# Side-chain edits in a minibinder for a bacterial DUF4279 protein

## The starting design

The target was a bacterial DUF4279 domain-containing protein, possibly a single domain of it, and the binder was a 75-residue minibinder. All structures were computed, so every effect on binding is a prediction and none was measured.

Target sequence: MPSETEYANTDFDLKSATPFDTLQRELDESCCVLHYTHGGDGHWHSIVESSHEDESDNRNAELDIAAILEAVNRLSPVAKAELHACYLREFNIGFHCWDTWAYIHTLPNAIVRAIADANCSIAVTLYPMRNPDGTPKE

Starting binder sequence: MARYRALVYEDDGRYVLTVHELGEKEPLIRIEVEESELERGIELLKAGIRAFGLDPEGFPEIEEFREALRRLRER

Predicted complex (target, then binder):
Amino acid sequence: MPSETEYANTDFDLKSATPFDTLQRELDESCCVLHYTHGGDGHWHSIVESSHEDESDNRNAELDIAAILEAVNRLSPVAKAELHACYLREFNIGFHCWDTWAYIHTLPNAIVRAIADANCSIAVTLYPMRNPDGTPKE
Amino acid sequence: MARYRALVYEDDGRYVLTVHELGEKEPLIRIEVEESELERGIELLKAGIRAFGLDPEGFPEIEEFREALRRLRER
């Protein structure tokens, strides 16, 4: 049963050699901080998502990224310093890749510019098509 | 229809495995294990996913994490 490639979610990934308690607390006010942990590497890690409060069919990467960037723009000076101290500040855009013809997703120039202006990187994760038994659907 | 994701991460020497509805902070499932029990933790997470009427094979993050760990341990 073929399905079209579809947007899964966007994570805002943060990694730092130092704690970022203020940053994660402020981001959590309007976004969802899924975790904020001290890893075995001795570094601090967090994953942040948009809250997805709008349940309409307009879920997309651009809106999720914009919501997180709005939260970033409102950060206190302490939180902004903590953000800039992170060595990873990355939007990871995920797609479920189903058995479809070629798929194109366009990030508008305004979003690309906003990500760059915030000194963040972009990653893309492509999840493979699966059958109910977990095998790839061909 | 609700969308879900899994997370597998390390916190101070323990491994935390969760399932969330997208945009929700509170997980539906949370399992915390020592590294030596990580494979058992993953099997428990899959069992929890099934108990919620979901298919563990719809959570590619789990296999992505196993693959990353396997590569690190081959050193």

Residues below belong to the binder unless marked as the target's. The binder's first strand lay along a target strand: Leu7, Tyr9 and Asp11 met target Leu34, His35 and Thr37, while Glu10 and Asp12 made backbone hydrogen bonds to target Thr37 and His38. Arg5 formed salt bridges with target Asp11 and Glu49. A loop carrying Leu22, Gly23 and Lys25 reached target Asn9, Glu49 and Asp28, and Pro60 in the second helix rested against target Tyr127.

## The first strand and surrounding contacts

Candidate 1, p.Arg5Glu/p.Asp11Glu, altered the arginine bridging target Asp11 and Glu49 and the aspartate against target Thr37. Predicted affinity decreased sharply, and no reliable binding arrangement emerged. Placing a negative charge beside two target carboxylates probably turned attraction into repulsion, although the second edit may have contributed.

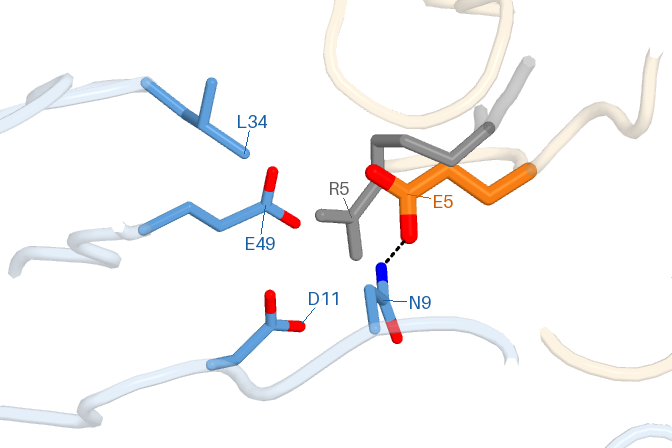
The p.Arg5Glu site near target Asp11, Leu34 and Glu49, with the old side chain gray, the new one orange and target residues blue. Throughout, dashed lines are the polar contacts of just the one model drawn; the discussion ignores those that don't recur across predictions.

Candidate 2, p.Leu22Ile/p.Ala51Glu, changed a loop leucine touching target Asn9 and a first-helix alanine with no steady target contact. Predicted affinity increased, and this became the best design so far, with both edits carried forward. Ile22 still met target Asn9 and Glu51 stayed clear of the interface, so the contacts did not explain the gain.

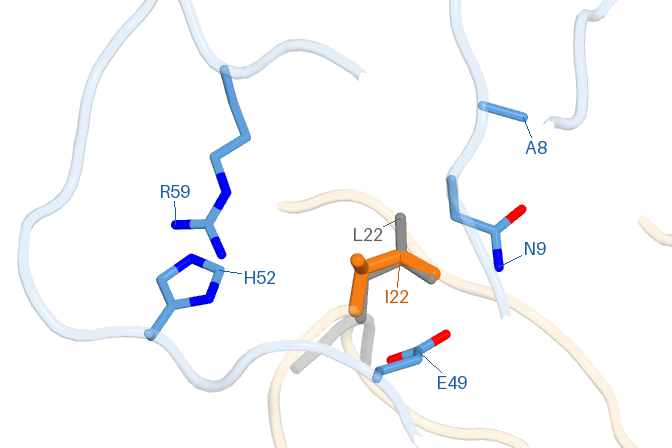
The p.Leu22Ile site with target Asn9, Glu49 and Arg59.

In candidate 3, p.Glu24Gly/p.Pro60Phe, the original loop glutamate had grazed target Cys32, Leu34 and His52, and the proline had rested on target His96 and Tyr127. A large decrease in predicted affinity followed. Phe60 met target Met129 instead, and Ile22, Gly23 and Glu57 lost contacts. A bulky ring may have fitted poorly in the proline's place, or glycine may have loosened the loop.

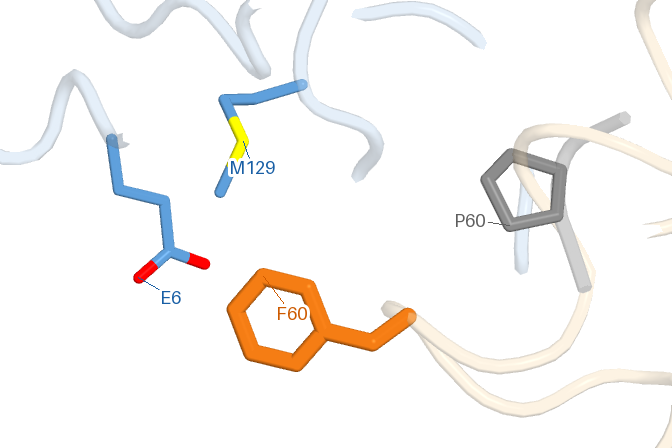
The p.Pro60Phe site with target Glu6 and Met129, the old binder laid onto the new pose.

Candidate 4, p.Arg5Met/p.Tyr9Phe, replaced the salt-bridging arginine and the tyrosine lying against target His35 and Thr37. Predicted affinity decreased steeply, with no dependable placement of the binder. Methionine offers length without charge, so the lost salt bridges were a likely cause, but removal of the tyrosine hydroxyl was not tested separately.

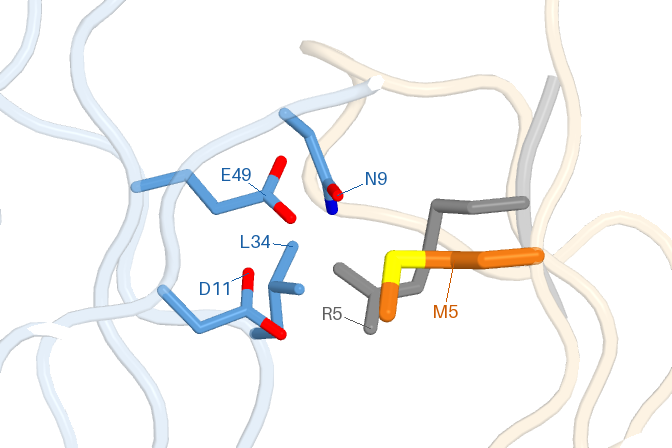
The p.Arg5Met site with target Asp11, Leu34 and Glu49.

Candidate 5, p.Arg3Ile/p.Arg5Met, exchanged Arg5 together with a loop arginine that hydrogen-bonded to the backbone of target Ala8. The decrease in predicted affinity was again large, and the complex was uncertain. Neither hydrophobic side chain could supply the polar interactions of the arginine it replaced.

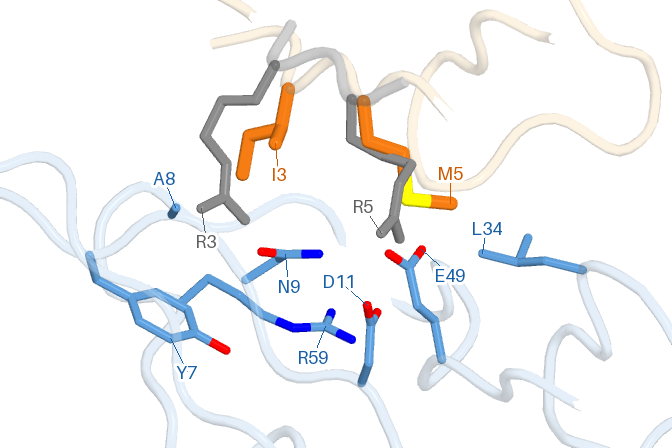
The p.Arg3Ile/p.Arg5Met variant laid onto the earlier pose, with target Ala8, Asp11 and Glu49.

Candidate 6, p.Arg5Asn/p.Tyr9Asn, put short amides at the positions facing the target's acidic pair and target His35 and Thr37. Predicted affinity decreased greatly, leaving no convincing pose. Polarity alone apparently could not stand in for arginine's charge and reach or tyrosine's broad ring.

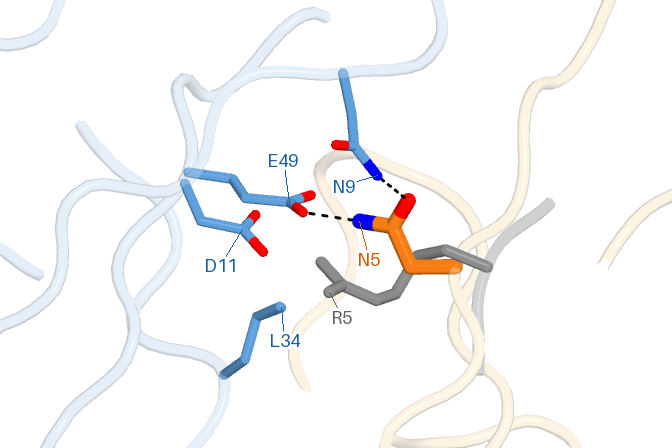
The p.Arg5Asn site with target Asn9, Asp11 and Glu49.

Candidate 7, p.Tyr9Trp/p.Asp11Leu, changed both strand side chains touching target Thr37. Predicted affinity decreased. Trp9 kept the tyrosine's contacts and Glu61 gained one with target Tyr127, but Leu11 only brushed target Thr37, and Asp12 lost its hydrogen bonds to target His38. The larger side chains may have lifted this end of the strand.

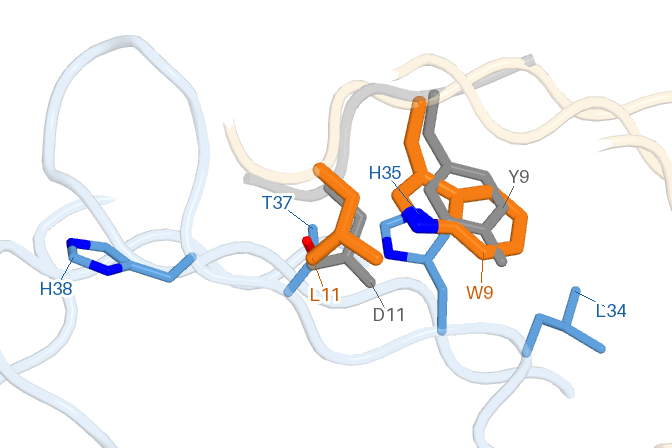
The p.Tyr9Trp/p.Asp11Leu sites with target His35, Thr37 and His38.

## The second helix and the interface margins

Candidate 8, p.Gly58Asp/p.Glu64Ile, edited a loop glycine just reaching target His96 and a helix glutamate just reaching target Tyr127. Predicted affinity increased, and both edits entered the best design so far. Ile64 now sat against target Tyr127, while Asp58 only skimmed target Trp98 and Met129. Hydrophobic contact with the aromatic ring plausibly helped, though neither edit was isolated.

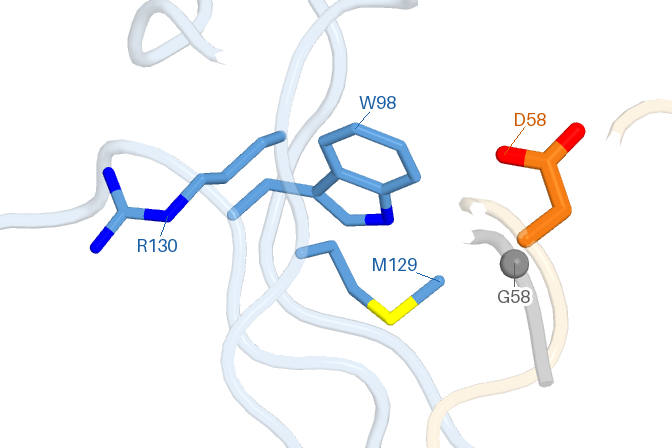
The p.Gly58Asp site with target Trp98, Met129 and Arg130.

Candidate 9, p.Arg3Tyr/p.Leu7Phe, replaced the arginine now bonded to the backbone of target Tyr7 and the leucine against target Leu34. Predicted affinity decreased substantially, and the binder had no well-defined position. Phenylalanine may have crowded a site suited to leucine, and the arginine's hydrogen bond may also have been missed.

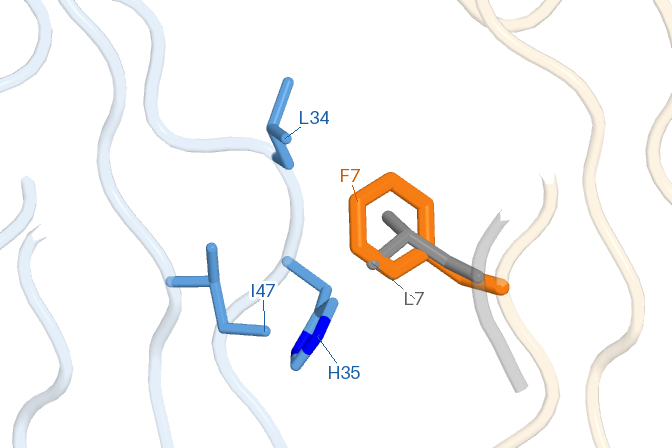
The p.Leu7Phe site with target Leu34, His35 and Ile47.

Candidate 10, p.Arg3Glu/p.Glu61Asp, reversed the charge of that same arginine and shortened a helix glutamate in faint contact with target Tyr127. The result was a large decrease in predicted affinity. Glu3 formed a salt bridge with target Arg59 and Asp61 remained marginal, but the binder shifted. The new charge pair may have come at the expense of the wider fit.

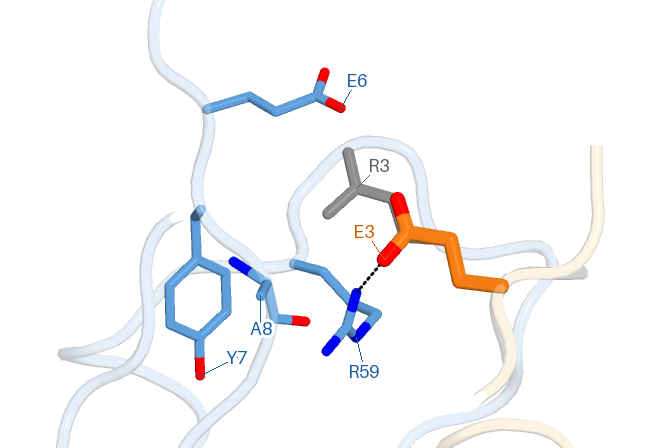
The p.Arg3Glu site with target Tyr7, Ala8 and Arg59.

Candidate 11 was p.Lys25Leu/p.Asp58Glu. Lys25 had touched target Cys32 and held target Asp28 through a salt bridge and a hydrogen bond to its backbone; Asp58 had skimmed target Trp98 and Met129. Predicted affinity decreased sharply, without a credible bound arrangement. Leucine lacks the amino group behind both polar interactions, making it the likelier cause.

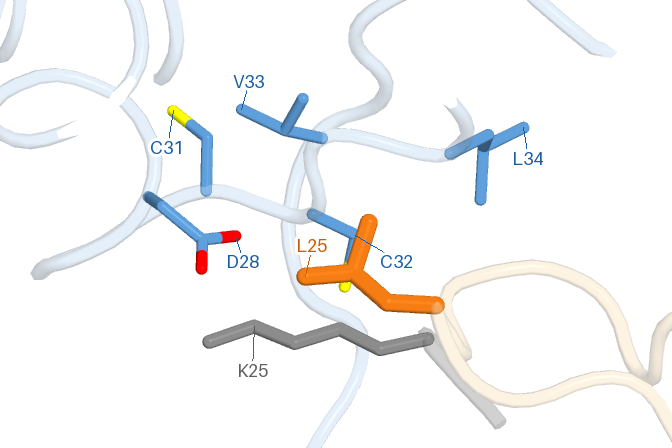
The p.Lys25Leu site with target Asp28 and Cys32, the variant laid onto the earlier pose.

Candidate 12, p.Val8Leu/p.Arg71Glu, changed a first-strand valine and a second-helix arginine, neither in steady contact with the target. Predicted affinity increased, and the pair was kept in the best design so far. Neither new residue made a steady target contact, so any effect was presumably indirect, perhaps through the binder's own packing or charge.

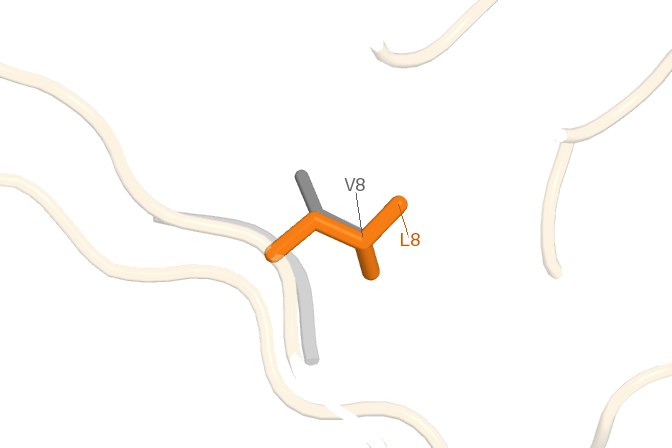
The p.Val8Leu site, with no target residue close enough to be drawn.

## The loops and adjoining strands

Candidate 13, p.Ala2Val/p.Lys25Trp, replaced the lysine paired with target Asp28 and an alanine whose backbone bonded to target Tyr7 and Ala8. Predicted affinity decreased heavily, and the binding mode was unresolved. Tryptophan, like leucine, could not form the salt bridge, and branched valine may have hindered the close backbone approach.

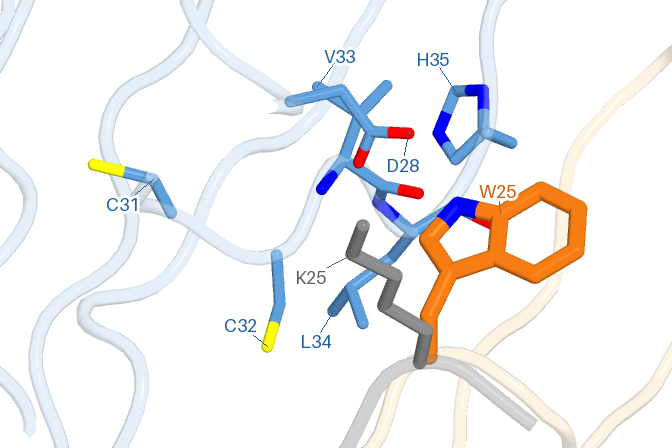
The p.Lys25Trp site with target Asp28, Cys32 and Leu34, the variant laid onto the earlier pose.

Candidate 14, p.Asp11Ser/p.Glu57Asn, edited the aspartate against target Thr37 and a loop glutamate grazing target Met129 and Lys137. Predicted affinity was essentially unchanged, and the edits were not kept. Ser11 retained its contact, while Asn57 met target Lys137 and bonded to the backbone of target Glu138. These gains may have been offset as Asp12 lost a hydrogen bond to target His38 and Glu61 left target Tyr127.

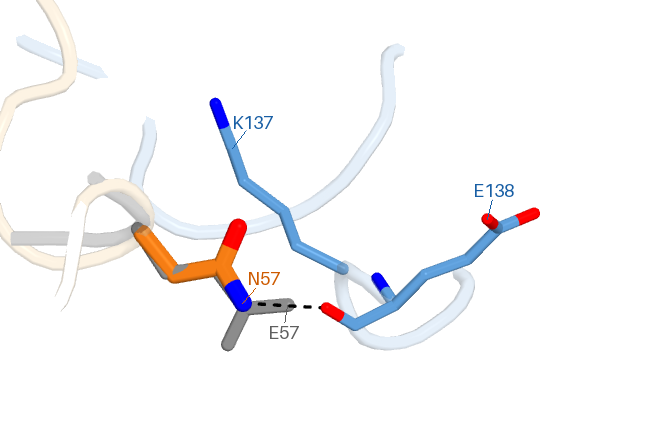
The p.Glu57Asn site with target Lys137 and Glu138.

Candidate 15, p.Tyr9Thr/p.His20Val, exchanged the ring over target His35 and Thr37 and a second-strand ring against target Leu34. A steep decrease in predicted affinity resulted, with no trustworthy pose. Both smaller side chains probably covered too little of the target strand.

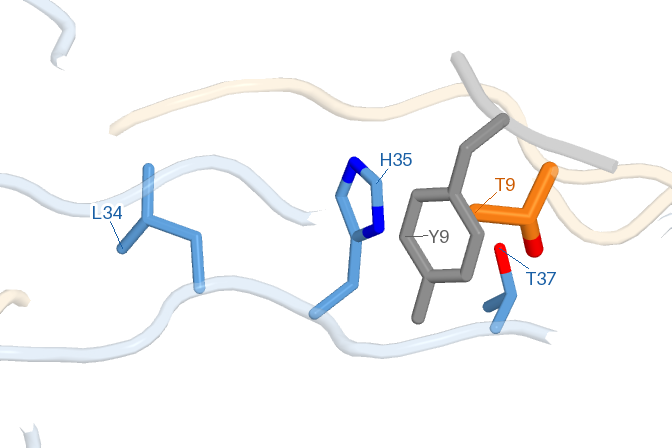
The p.Tyr9Thr site with target Leu34, His35 and Thr37.

Candidate 16, p.Gly23Met/p.Ile64Val, changed the glycine whose backbone bonded to target Glu49 and the isoleucine against target Tyr127. Predicted affinity held about level, and the best design so far stood. Met23 kept the bond and reached target Ser50, Ser51, His52 and Arg59, the last also gained by Ile22. However, Val64 scarcely met target Tyr127 and His20 left target Leu34, so gains and losses may have cancelled.

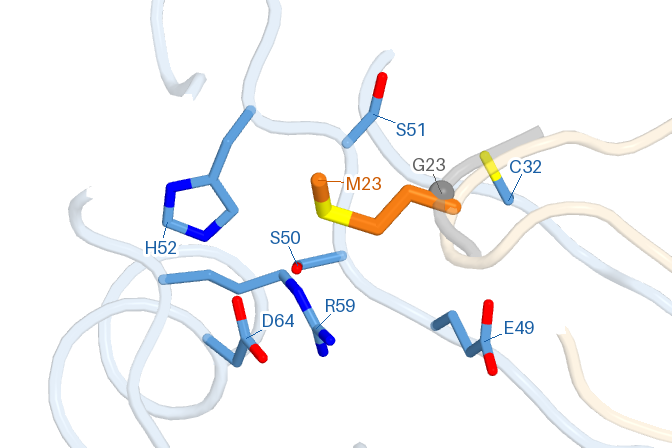
The p.Gly23Met site with target Glu49, Ser50, Ser51, His52 and Arg59.

Candidate 17 was p.Glu10Tyr/p.Pro60Met. Glu10 had hydrogen-bonded to target Thr37 and Gly40, and Pro60 had nestled among target His96, Tyr127 and Met129. Predicted affinity decreased greatly. In a shifted pose, Tyr10 touched target Gly40 without bonding to it, and Met60 met target Ala8, Asn9 and Tyr127. Asp11 gained a hydrogen bond, but Ala2 and Asp12 lost bonds to target Tyr7 and His38, suggesting that the larger side chains disturbed both ends of the strand.

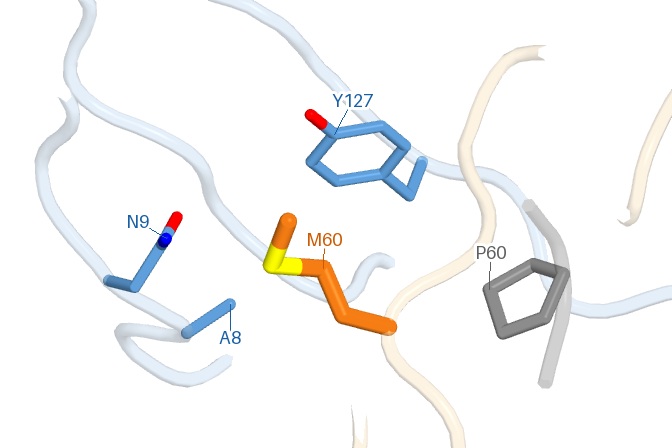
The p.Pro60Met site with target Ala8, Asn9 and Tyr127, the old binder laid onto the new pose.

Candidate 18, p.Asp11Leu/p.Asp58Phe, replaced aspartates touching target Thr37 and, faintly, target His96 and Met129. The decrease in predicted affinity was large. Leu11 kept its contact, Phe58 reached target Met1 and Trp98, and Arg3 gained a bond to target Tyr7. The binder's Met1 and Ala2 lost contacts with target Arg59, Tyr7 and Ala8, so the added bulk may have unsettled the amino terminus.

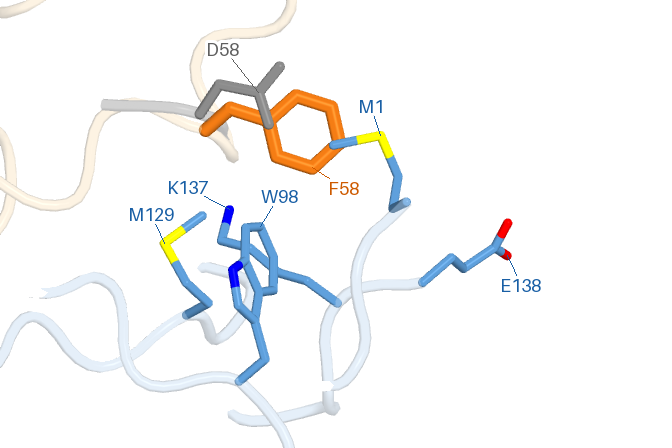
The p.Asp58Phe site with target Met1, Trp98 and Met129.

Candidate 19, p.Asp11Gln/p.Ile22Arg, lengthened the side chains against target Thr37 and Asn9. Predicted affinity decreased sharply. Gln11 still touched target Thr37, but Arg22 lay against target Arg59, and Ala2 and Asp12 each lost a hydrogen bond. Repulsion between the two arginines was a plausible cause.

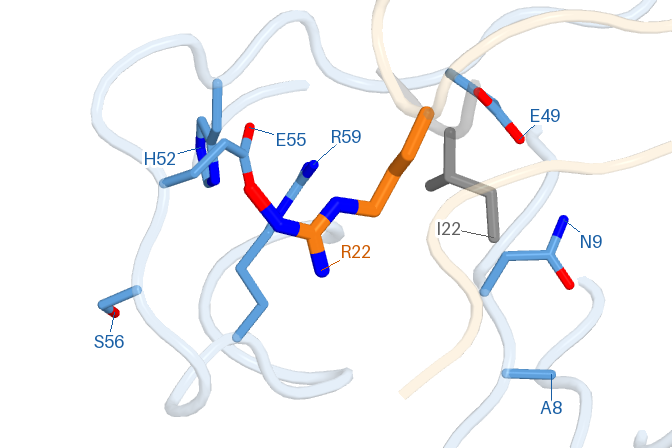
The p.Ile22Arg site with target Asn9, Glu49 and Arg59.

## What the target favors

The best design overall was candidate 12, carrying p.Val8Leu/p.Leu22Ile/p.Ala51Glu/p.Gly58Asp/p.Glu64Ile/p.Arg71Glu. Its predicted affinity showed a large increase over the start, and its interface was modelled with confidence.

Final binder sequence: MARYRALLYEDDGRYVLTVHEIGEKEPLIRIEVEESELERGIELLKAGIREFGLDPEDFPEIEIFREALRELRER

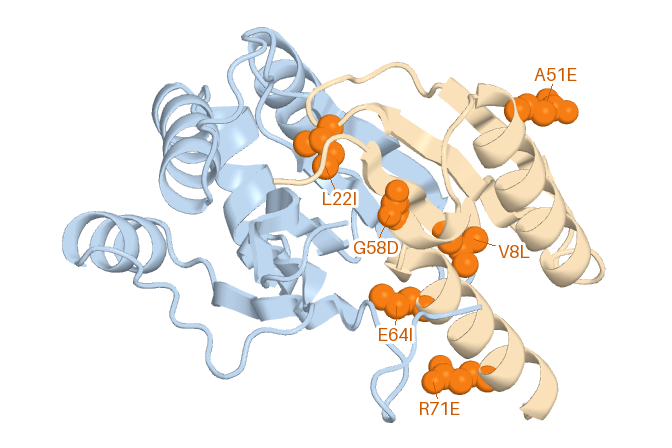
The whole final complex, with the target pale blue, the binder pale orange and side chains that differ from the start as orange spheres.

Because edits came in pairs, the preferences of single positions remained inferences. The predictions favored long, positive side chains opposite the target's acidic residues: Arg5 for target Asp11 and Glu49, and Lys25 for target Asp28. Along the target strand, they favored Leu7 and His20 against target Leu34, Tyr9 over target His35 and Thr37, and a small polar residue at position 11. Hydrogen bonds from Ala2, Glu10, Asp12 and Gly23 completed this face. Around target Tyr127, they favored compact Pro60 and hydrophobic Ile64, and near target Asn9 an aliphatic residue at position 22.

The predictions argued against removing the positive charge at positions 3, 5 or 25, adding one at position 22 beside target Arg59, or enlarging the side chains at positions 11 and 60. They favored keeping the central strand's contacts intact and refining the margins and the binder's body, since new contacts brought no predicted gain when established ones were lost.